The target was a phage ABA sandwich domain-containing protein from the Bacillus cereus group.

Target sequence: MDTLSICNETVNHQVATEVLGWEFNSEEGCYYEVTCGAKSRVMEKHDWNPIENLNQSWKVIEHFKKKGFTYNLVEVTKELVEFLELEIIGLGDTLCRIYKETGEFFIFDSHESVANTPMQAICLTGIQVARGEVSHEHEDRNNE

Starting nanobody, numbered sequentially along the chain: EVQLVESGGGLVQAGGSLRLSCVASGITISRNPMAWYRQPPGNERDWVATIWNQVTFYADSVKGRFTVSRDNAKNTLYLQMNSLEPEDTATYYCWDDDNKIWGQGTLVTVSS

Co-folded model of the target and the binder:
């Protein structure tokens, strides 16, 4: 039994449920996609590892592109670190930005993360974007 | 020597607040994924919160009441617990996911 990443499992699960909208069946250990009231099996939890699998983390990018977002993936260089004045960025890390114009001129709904790998940056950024969307929906409900 | 040391636990009445601290020594935690877990008496250790860089994650049972944060200058992880309920009674542990180490735990008791 090799070293287990508890925090990886947390992020992987949140990507499935909070970003991709999948449902988890704990008895079967499987994720399901729900469309028009029908459930389709997507994959087993032990096969789902977007934090370390670029093809799986790319589902996050595809998800938000369908919603009109754009993305950047940028290697963190010495010049970028100095420009952004970020305290936890290391050279060679990945900056992921997912953003969309809000309808107001030059104002963007923008979320970003810096992490050791592209997969980590994509997953963490995607979760932040998804949380921003939920906040907007919550405000609409308050107008009942 | 590498260790995580929790503190700040104690007895508090329902509705009260506590702030737990987890001080790291022998390692720097500023970039590490870190988590809080709790073990209620007679039960398994349950996930509470995770912080990874600037992104935080919470179990549904504590969302809106608990806040995880990190002070890199003090090499310390925090858990602010508000609106405490008797079911929050547990030993709270911090976890460093990069180094795969647990702290010793700090007991929180919430009385009704």
């Amino acid at each position: 039994m090799d070293t287990l990443s508890i925090c990886n499992e947390t992020v992987n699960h949140q990507v499935a449920t909070e970003v991709l909208g999948w449902e988890f069946n704990s008895e079967e250990g499987c994720y399901y996609e729900v469309t028009c009231g029908a459930k389709s099996r997507v994959m087993e939890k032990h096969d789902w590892n977007p934090i370390e699998n670029l093809n799986q983390s790319w589902k996050v990018i595809e998800h938000f592109k369908k919603k009109g977002f754009t993305y950047n993936l940028v290697e963190v260089t010495k010049e970028l670190v100095e420009f952004l004045e970020l305290e936890i960025i290391g050279l060679g890390d990945t900056l992921c930005r997912i953003y969309k114009e809000t309808g107001e001129f030059f104002i963007f709904d923008s979320h970003e993360s810096v992490a050791n790998t592209p997969m980590q940056a994509i997953c963490l950024t995607g979760i932040q974007v998804a949380r921003g969307e939920v906040s907007h929906e919550h405000e609409d409900r308050n107008n009942e | 020597e590498v260790q995580l040391v929790e503190s700040g636990g104690g007895l508090v009445q329902a509705g009260g607040s506590l702030r737990l601290s987890c001080v790291a020594s022998g390692i720097t935690i500023s970039r590490n994924p870190m988590a809080w877990y709790r073990q209620p008496p007679g039960n398994e250790r349950d996930w509470v919160a995770t912080i990874w860089n600037q992104v935080t994650f919470y179990a549904d049972s504590v969302k809106g009441r608990f806040t995880v944060s990190r002070d890199n200058a003090k090499n310390t992880l925090y858990l602010q617990m508000n609106s405490l309920e008797p079911e929050d009674t547990a030993t709270y542990y911090c976890w460093d996911d990069d180094n795969k180490i647990w702290g010793q735990g700090t007991l929180v008791t919430v009385s009704s």

All structures and outcomes described here were predicted computationally rather than measured.

The first variant carried N53D/F57I/N99R. In the binder's CDR2, Asn53 had hydrogen-bonded to the backbone of target Val114, and Phe57 had rested against the target's helical residues Thr10, Val11, Gln14 and Ile127. Asn99 in CDR3 had no stable contact. For binding, the combination was predicted to be beneficial, and it became the incumbent. Ile57 kept the helical contacts except Ile127, Asp53 only grazed the target, Arg99 stayed free, and binder Thr50 gained a hydrogen bond to target Thr10. A smaller residue at 57 may have let CDR2 settle better, but no mutation could be credited individually.

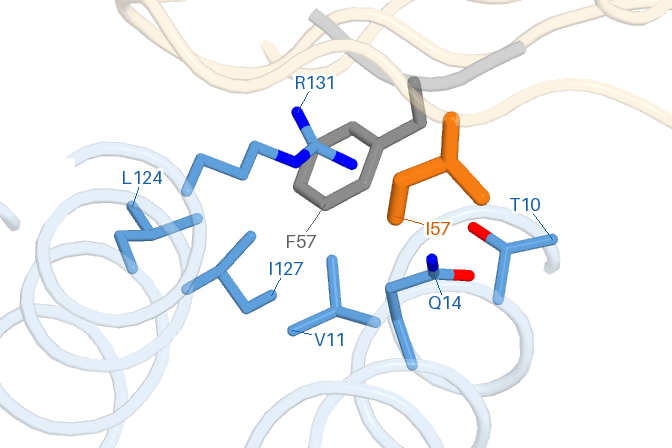
F57I, with the old side chain gray, the new one orange, and target residues including Thr10, Val11 and Gln14 blue. Throughout, dashed lines are the polar contacts of just the one model drawn; only those that persist from model to model count as bonds in the text.

I57Y/K100I changed binder Ile57, which lay against target Thr10, Val11 and Gln14, and CDR3 Lys100, which brushed target Leu4 and Ser5. Against the incumbent, the pair was predicted to make a much poorer binder. No reliable binding pose emerged. Tyrosine may have crowded the helix, or the lysine may have mattered more than its light contacts suggested.

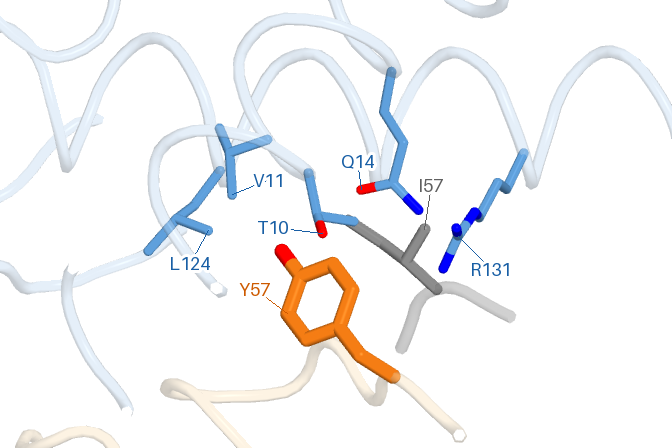
I57Y beside target Thr10, Val11 and Gln14.

R31P/W52F/T56R altered CDR1 and CDR2. Binder Arg31 had formed a salt bridge with target Asp93 and a hydrogen bond to the target's Val114 backbone. Binder Trp52 had nestled among target Cys7, Asn8, Val11, Ile51, Gln120 and Leu124, and the backbone of binder Thr56 had bonded to target Arg131. These mutations sharply lowered predicted affinity. The nanobody could not be placed with confidence, plausibly because proline lacks arginine's charge and phenylalanine fills less space than tryptophan.

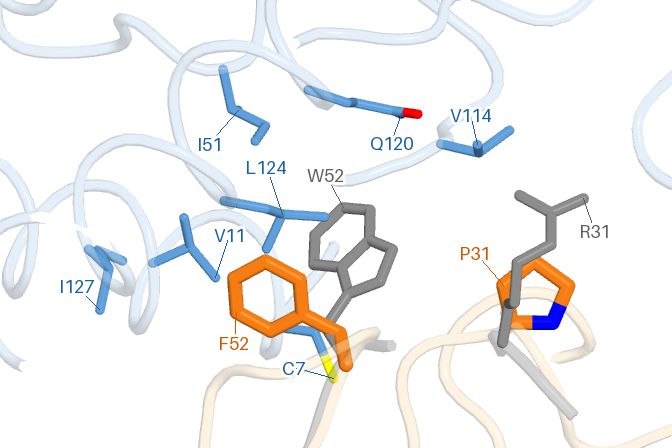
W52F and R31P laid onto the incumbent's pose, near target Cys7, Val11, Ile51, Val114 and Leu124.

V55P replaced a CDR2 valine that had touched the target helix bearing Leu124, Ile127 and Gln128. For modelled binding, it was strongly detrimental. No dependable pose was found. Proline restricts the backbone and removes its amide hydrogen, so it probably distorted the CDR2 turn despite being nonpolar like valine.

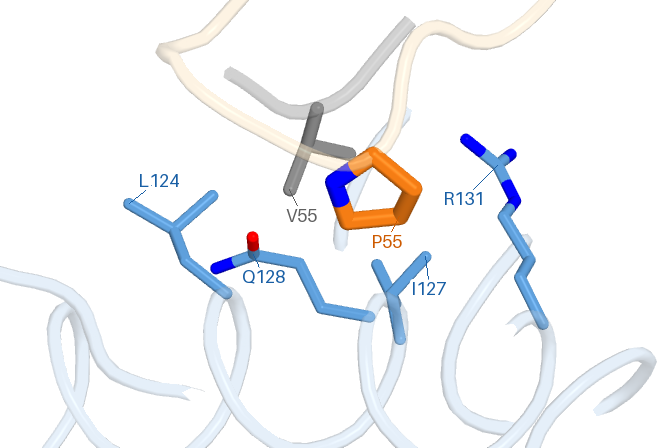
V55P laid onto the incumbent's pose, with target Leu124, Ile127, Gln128 and Arg131.

R31G/I57L exchanged the binder arginine that engaged target Asp93 and Val114, along with the isoleucine facing target Thr10, Val11 and Gln14. The variant was expected to bind far more weakly than the incumbent. Leu57 kept the same partners, but Gly31 made no lasting contact, the pose shifted, and binder Asp97 lost its hydrogen bond to target Ser5. The missing salt bridge seemed the likelier cause, although it was not tested alone.

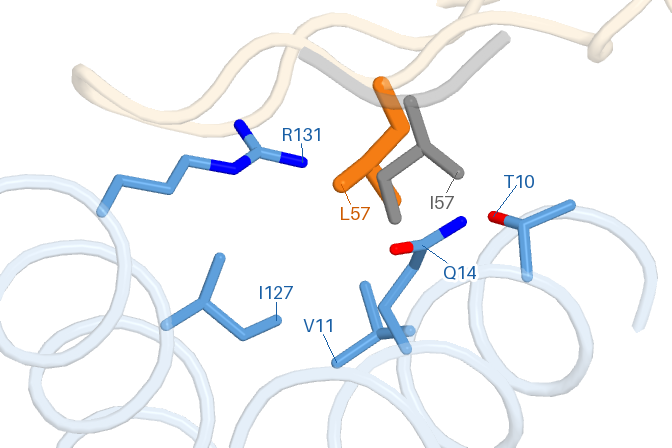
I57L beside target Thr10, Val11 and Gln14.

W52L/T56D/I57Q fell entirely within CDR2. Trp52 had bridged the target helices carrying Cys7 and Leu124, Thr56 had bonded through its backbone to target Arg131, and Ile57 had covered target Thr10, Val11 and Gln14. Together the mutations greatly reduced computed affinity. With no trustworthy pose, the cause stayed uncertain, though leucine would be unlikely to replace the broad surface of an indole ring.

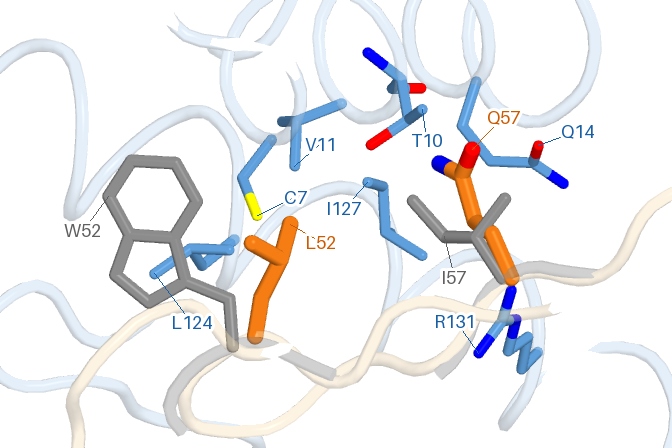
W52L and I57Q laid onto the incumbent's pose, near target Cys7, Thr10, Val11, Gln14 and Leu124.

P33S/Q54K/D97N changed a residue in each CDR. Pro33 had rested on target Cys7 and Gln54 on target Gln128. Asp97 had sat against target Ser5 and Cys7, hydrogen-bonding to Ser5 and the Ile6 backbone. The predicted effect on binding was strongly detrimental. Lys54 added a salt bridge to target Glu112, but Asn97 lost the aspartate's hydrogen bonds and Ser33 scarcely reached Cys7. Binder Thr50, Trp52 and Val55 also lost contacts. Loosening around the target's Cys7 helix apparently outweighed any benefit from the new charge pair.

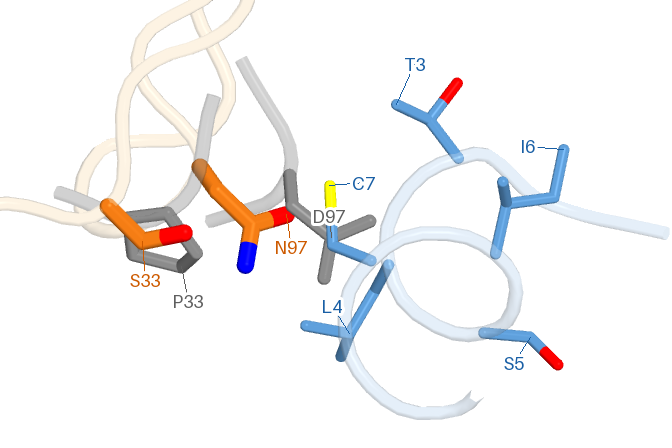
D97N and P33S with target residues Thr3 through Cys7.

T50H replaced the CDR2 threonine that touched target Cys7 and hydrogen-bonded to target Thr10. It was predicted to leave the nanobody a poorer binder than the incumbent. His50 preserved those interactions, and binder Asp53 gained contact with target Ser113, so the contacts did not explain the loss. The larger ring may have fitted less comfortably.

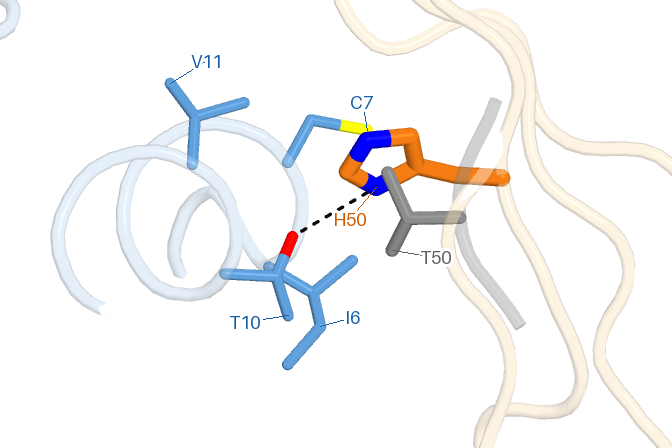
T50H beside target Ile6, Cys7, Thr10 and Val11.

D97V substituted the CDR3 aspartate that bonded to target Ser5 and the Ile6 backbone. Modelled affinity fell steeply. No convincing complex was obtained. The aspartate had sat at the start of a target helix, where exposed backbone amides suit a negatively charged acceptor, and valine presumably left them unsatisfied.

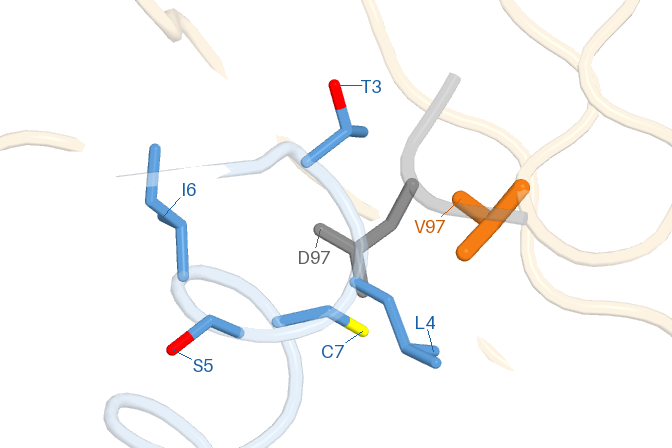
D97V with target residues Thr3 through Cys7.

I57V/K100Y shortened the binder side chain facing target Thr10, Val11 and Gln14 and replaced the lysine that skimmed target Leu4 and Ser5. For predicted binding, the pair was highly detrimental. The binding mode became uncertain, leaving no contacts to explain the result. As with I57Y/K100I, a bulky uncharged residue at 100 was a possible cause that could not be separated from the change at 57.

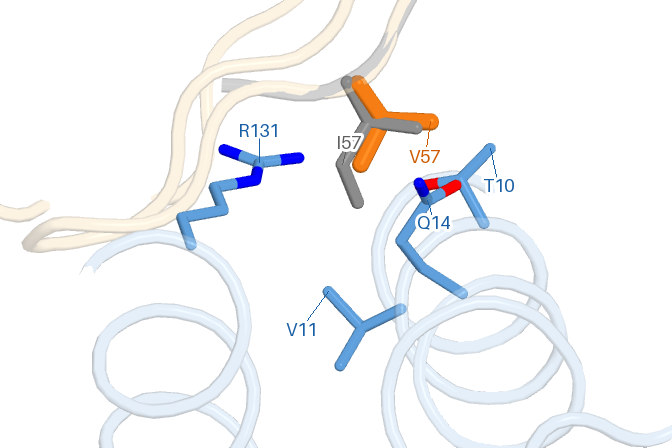
I57V laid onto the incumbent's pose, near target Thr10, Val11 and Gln14.

I57S alone put a small polar residue where the binder's isoleucine had met target Thr10, Val11 and Gln14. It was predicted to give a better binder and became the incumbent. Ser57 touched only Thr10, and binder Val55 lost contact with target Gln128. However, binder Thr50 reached target Ile6, the binder's Thr56 backbone bonded to target Gln14, and binder Asp97 bonded to the target's Cys7 backbone. Removing bulk probably let the neighbouring residues sit closer to the helix.

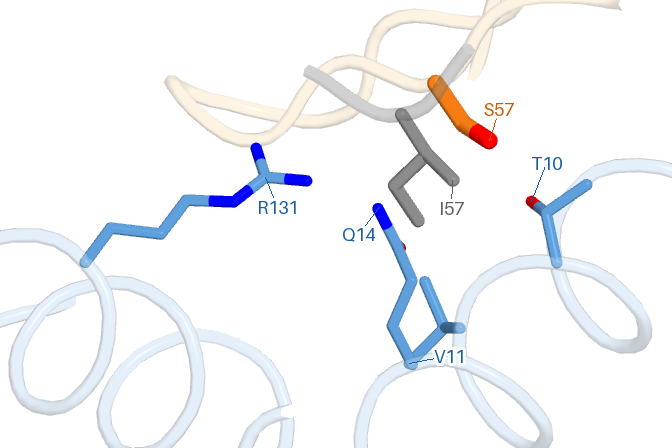
I57S beside target Thr10, Val11, Gln14 and Arg131.

S30R/Q54K added positive charge to the binder. Ser30 in CDR1 had grazed target Ile89, and Gln54 in CDR2 had leaned on target Gln128. The pair raised predicted affinity, and both mutations were carried forward. Arg30 formed a salt bridge with Glu87 in a target loop, while Lys54 kept the Gln128 contact without the earlier bridge to target Glu112. Pairing with Glu87 was the most evident explanation, though general attraction to this acidic target could have favored either mutation.

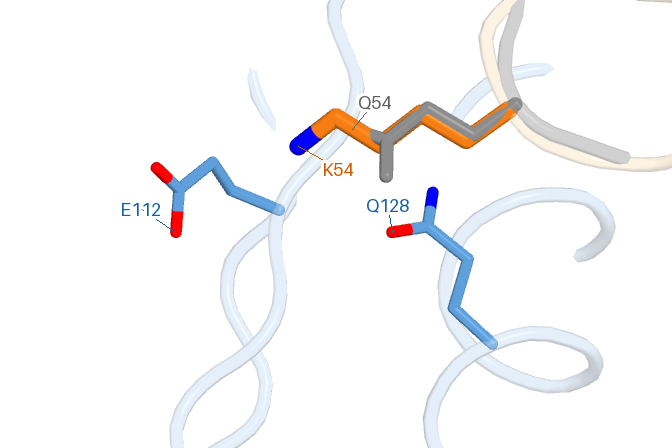
Q54K with target Glu112 and Gln128.

D97S replaced the binder aspartate that now hydrogen-bonded to target Ser5 and the Cys7 backbone. For binding, it was computed to be detrimental. Ser97 made only glancing contact with Cys7. Although polar, serine was probably too short to reach the same donors, and it offered no charge to complement the helix end.

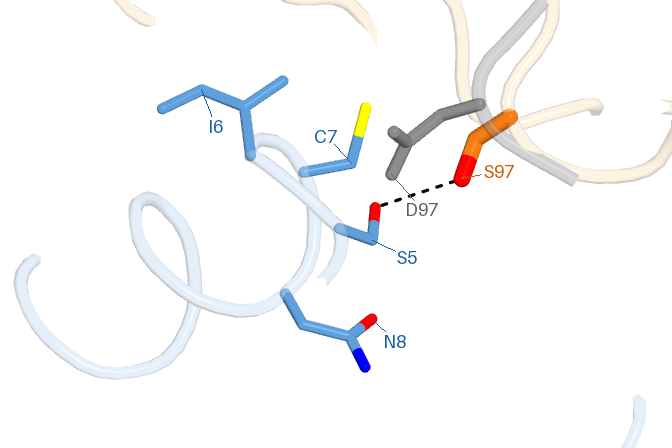
D97S with target Ser5, Ile6, Cys7 and Asn8.

P33I/D97G changed binder Pro33, which abutted target Cys7, and binder Asp97, which bonded to target Ser5 and Cys7. The result was predicted to be a much poorer binder than the incumbent. Ile33 still touched Cys7, but Gly97 disengaged. Binder Tyr37 and Thr50 lost target Ile6, and binder Trp47 lost target Thr10. New contacts from binder Tyr37 and Trp95 to target Thr3, and from binder Ser57 to target Gln14, apparently could not offset the looser hold on the start of the helix.

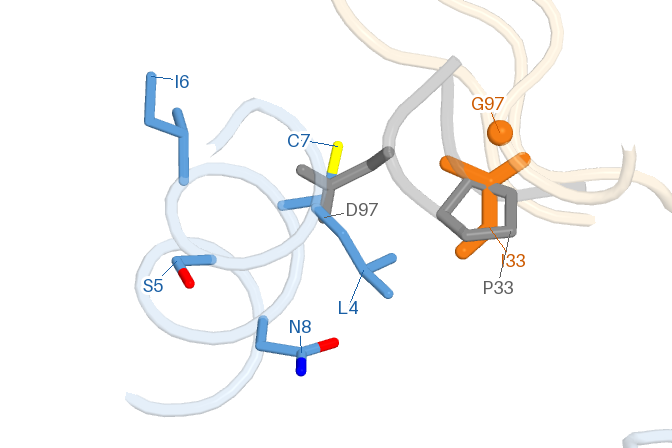
D97G and P33I with target residues Leu4 through Asn8.

R30K exchanged the CDR1 arginine paired with target Glu87 for another basic residue. It kept predicted affinity about unchanged, and the incumbent retained Arg30. Lys30 reproduced the packing and the salt bridge, suggesting that either long, positively charged side chain could serve here.

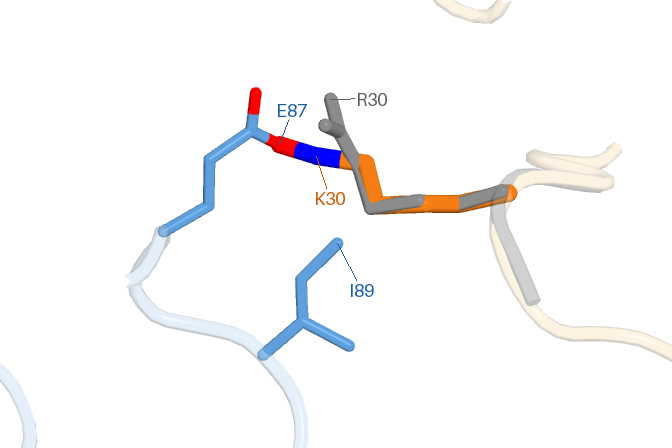
R30K beside target Glu87 and Ile89.

T28V/P33K altered CDR1, where Thr28 had no persistent partner and Pro33 lay against target Cys7. The modelled effect on binding was detrimental. Val28 stayed free, and Lys33 kept the Cys7 contact while adding a hydrogen bond to target Asn8, but framework Tyr37 lost target Ile6. A long, charged residue may have fitted less well than compact proline, although an effect of T28V could not be excluded.

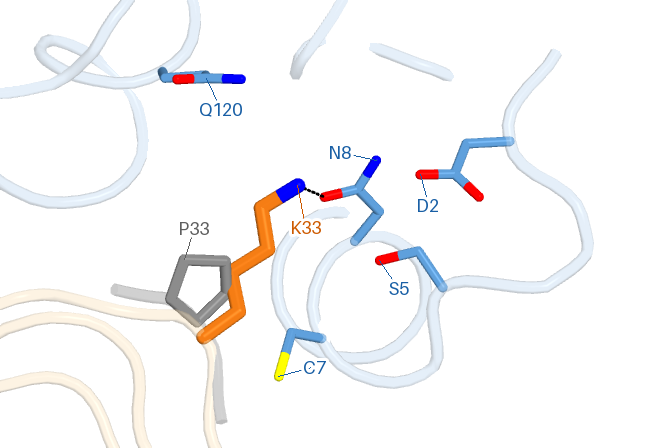
P33K near target Ser5, Cys7, Asn8 and Gln120.

R30N/R31S replaced the adjacent CDR1 arginines with neutral polar residues. Arg30 had paired with target Glu87, and Arg31 had paired with target Asp93 while touching target Val114. Relative to the incumbent, the variant was predicted to bind far more poorly. It yielded no well-defined pose, consistent with CDR1 relying on positive charge to hold this acidic patch.

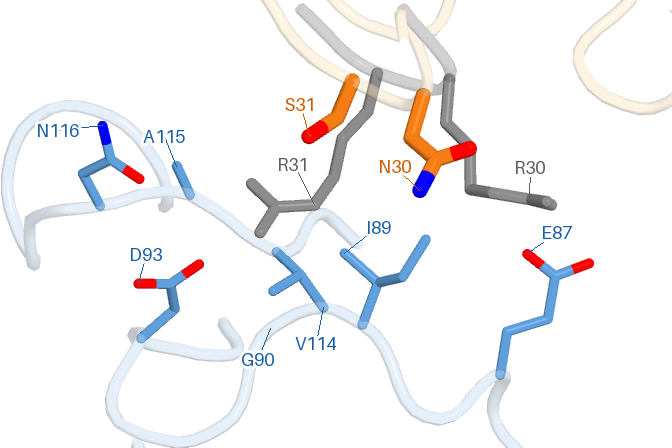
R31S and R30N laid onto the incumbent's pose, near target Glu87, Asp93 and Val114.

D97G alone removed the CDR3 side chain that bonded to target Ser5 and the Cys7 backbone. It greatly lowered computed affinity. Gly97 merely brushed target Leu4, which binder Trp95 now also contacted. Losing the aspartate was therefore enough for a large penalty even with binder Pro33 intact, probably through the missing hydrogen bonds and perhaps a more flexible loop.

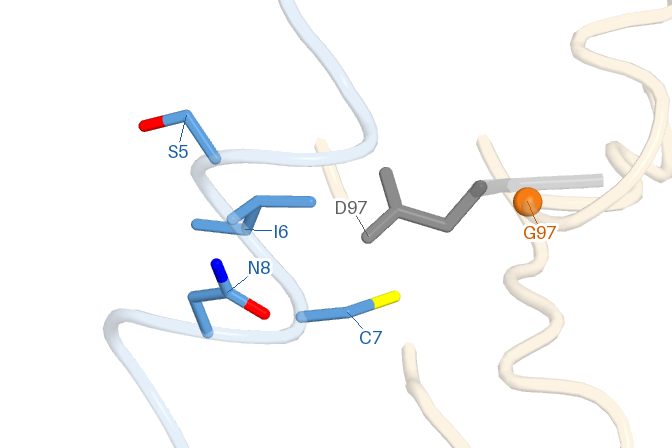
D97G with target Ser5, Ile6, Cys7 and Asn8.

The best design overall carried S30R/N53D/Q54K/F57S/N99R. It was predicted to bind far better than the starting nanobody, with a confidently modelled interface.

Final sequence: EVQLVESGGGLVQAGGSLRLSCVASGITIRRNPMAWYRQPPGNERDWVATIWDKVTSYADSVKGRFTVSRDNAKNTLYLQMNSLEPEDTATYYCWDDDRKIWGQGTLVTVSS

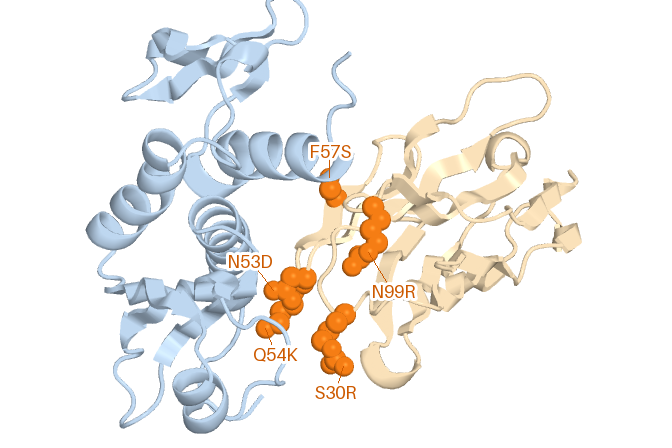
The whole final complex, with the target pale blue, the binder pale orange, and side chains that differ from the start as orange spheres.

The predictions favored a binder that sat closely on the target helix spanning Ile6 to Gln14. The clearest requirement was binder Asp97, whose carboxylate accepted hydrogen bonds at the start of that helix. Along it, small serine was preferred to isoleucine at binder position 57, and threonine to histidine at 50. Binder Pro33, Tyr37 and Trp47 supplied nonpolar packing, the large ring of Trp52 reached across to the target's Leu124 helix, and binder Val55 lay against that helix. The binder's Thr56 backbone bonded to target Gln14 and Arg131. In CDR1, the favored designs placed long basic side chains opposite target acids, with arginine or lysine at 30 for Glu87 and arginine at 31 for Asp93. Binder Asp53 bonded to target Ser113 and Lys54 touched target Gln128, but their individual value, like that of binder Arg99, remained unresolved.

The predictions disfavored neutral replacements for binder Asp97, proline at 55 and histidine at 50. Variants that replaced binder Arg31, Pro33, Trp52 or Lys100 also fared worse, although those mutations were only tested in combination. An added salt bridge or hydrogen bond did not improve predicted binding when it came with lost contacts around target Ile6 and Cys7.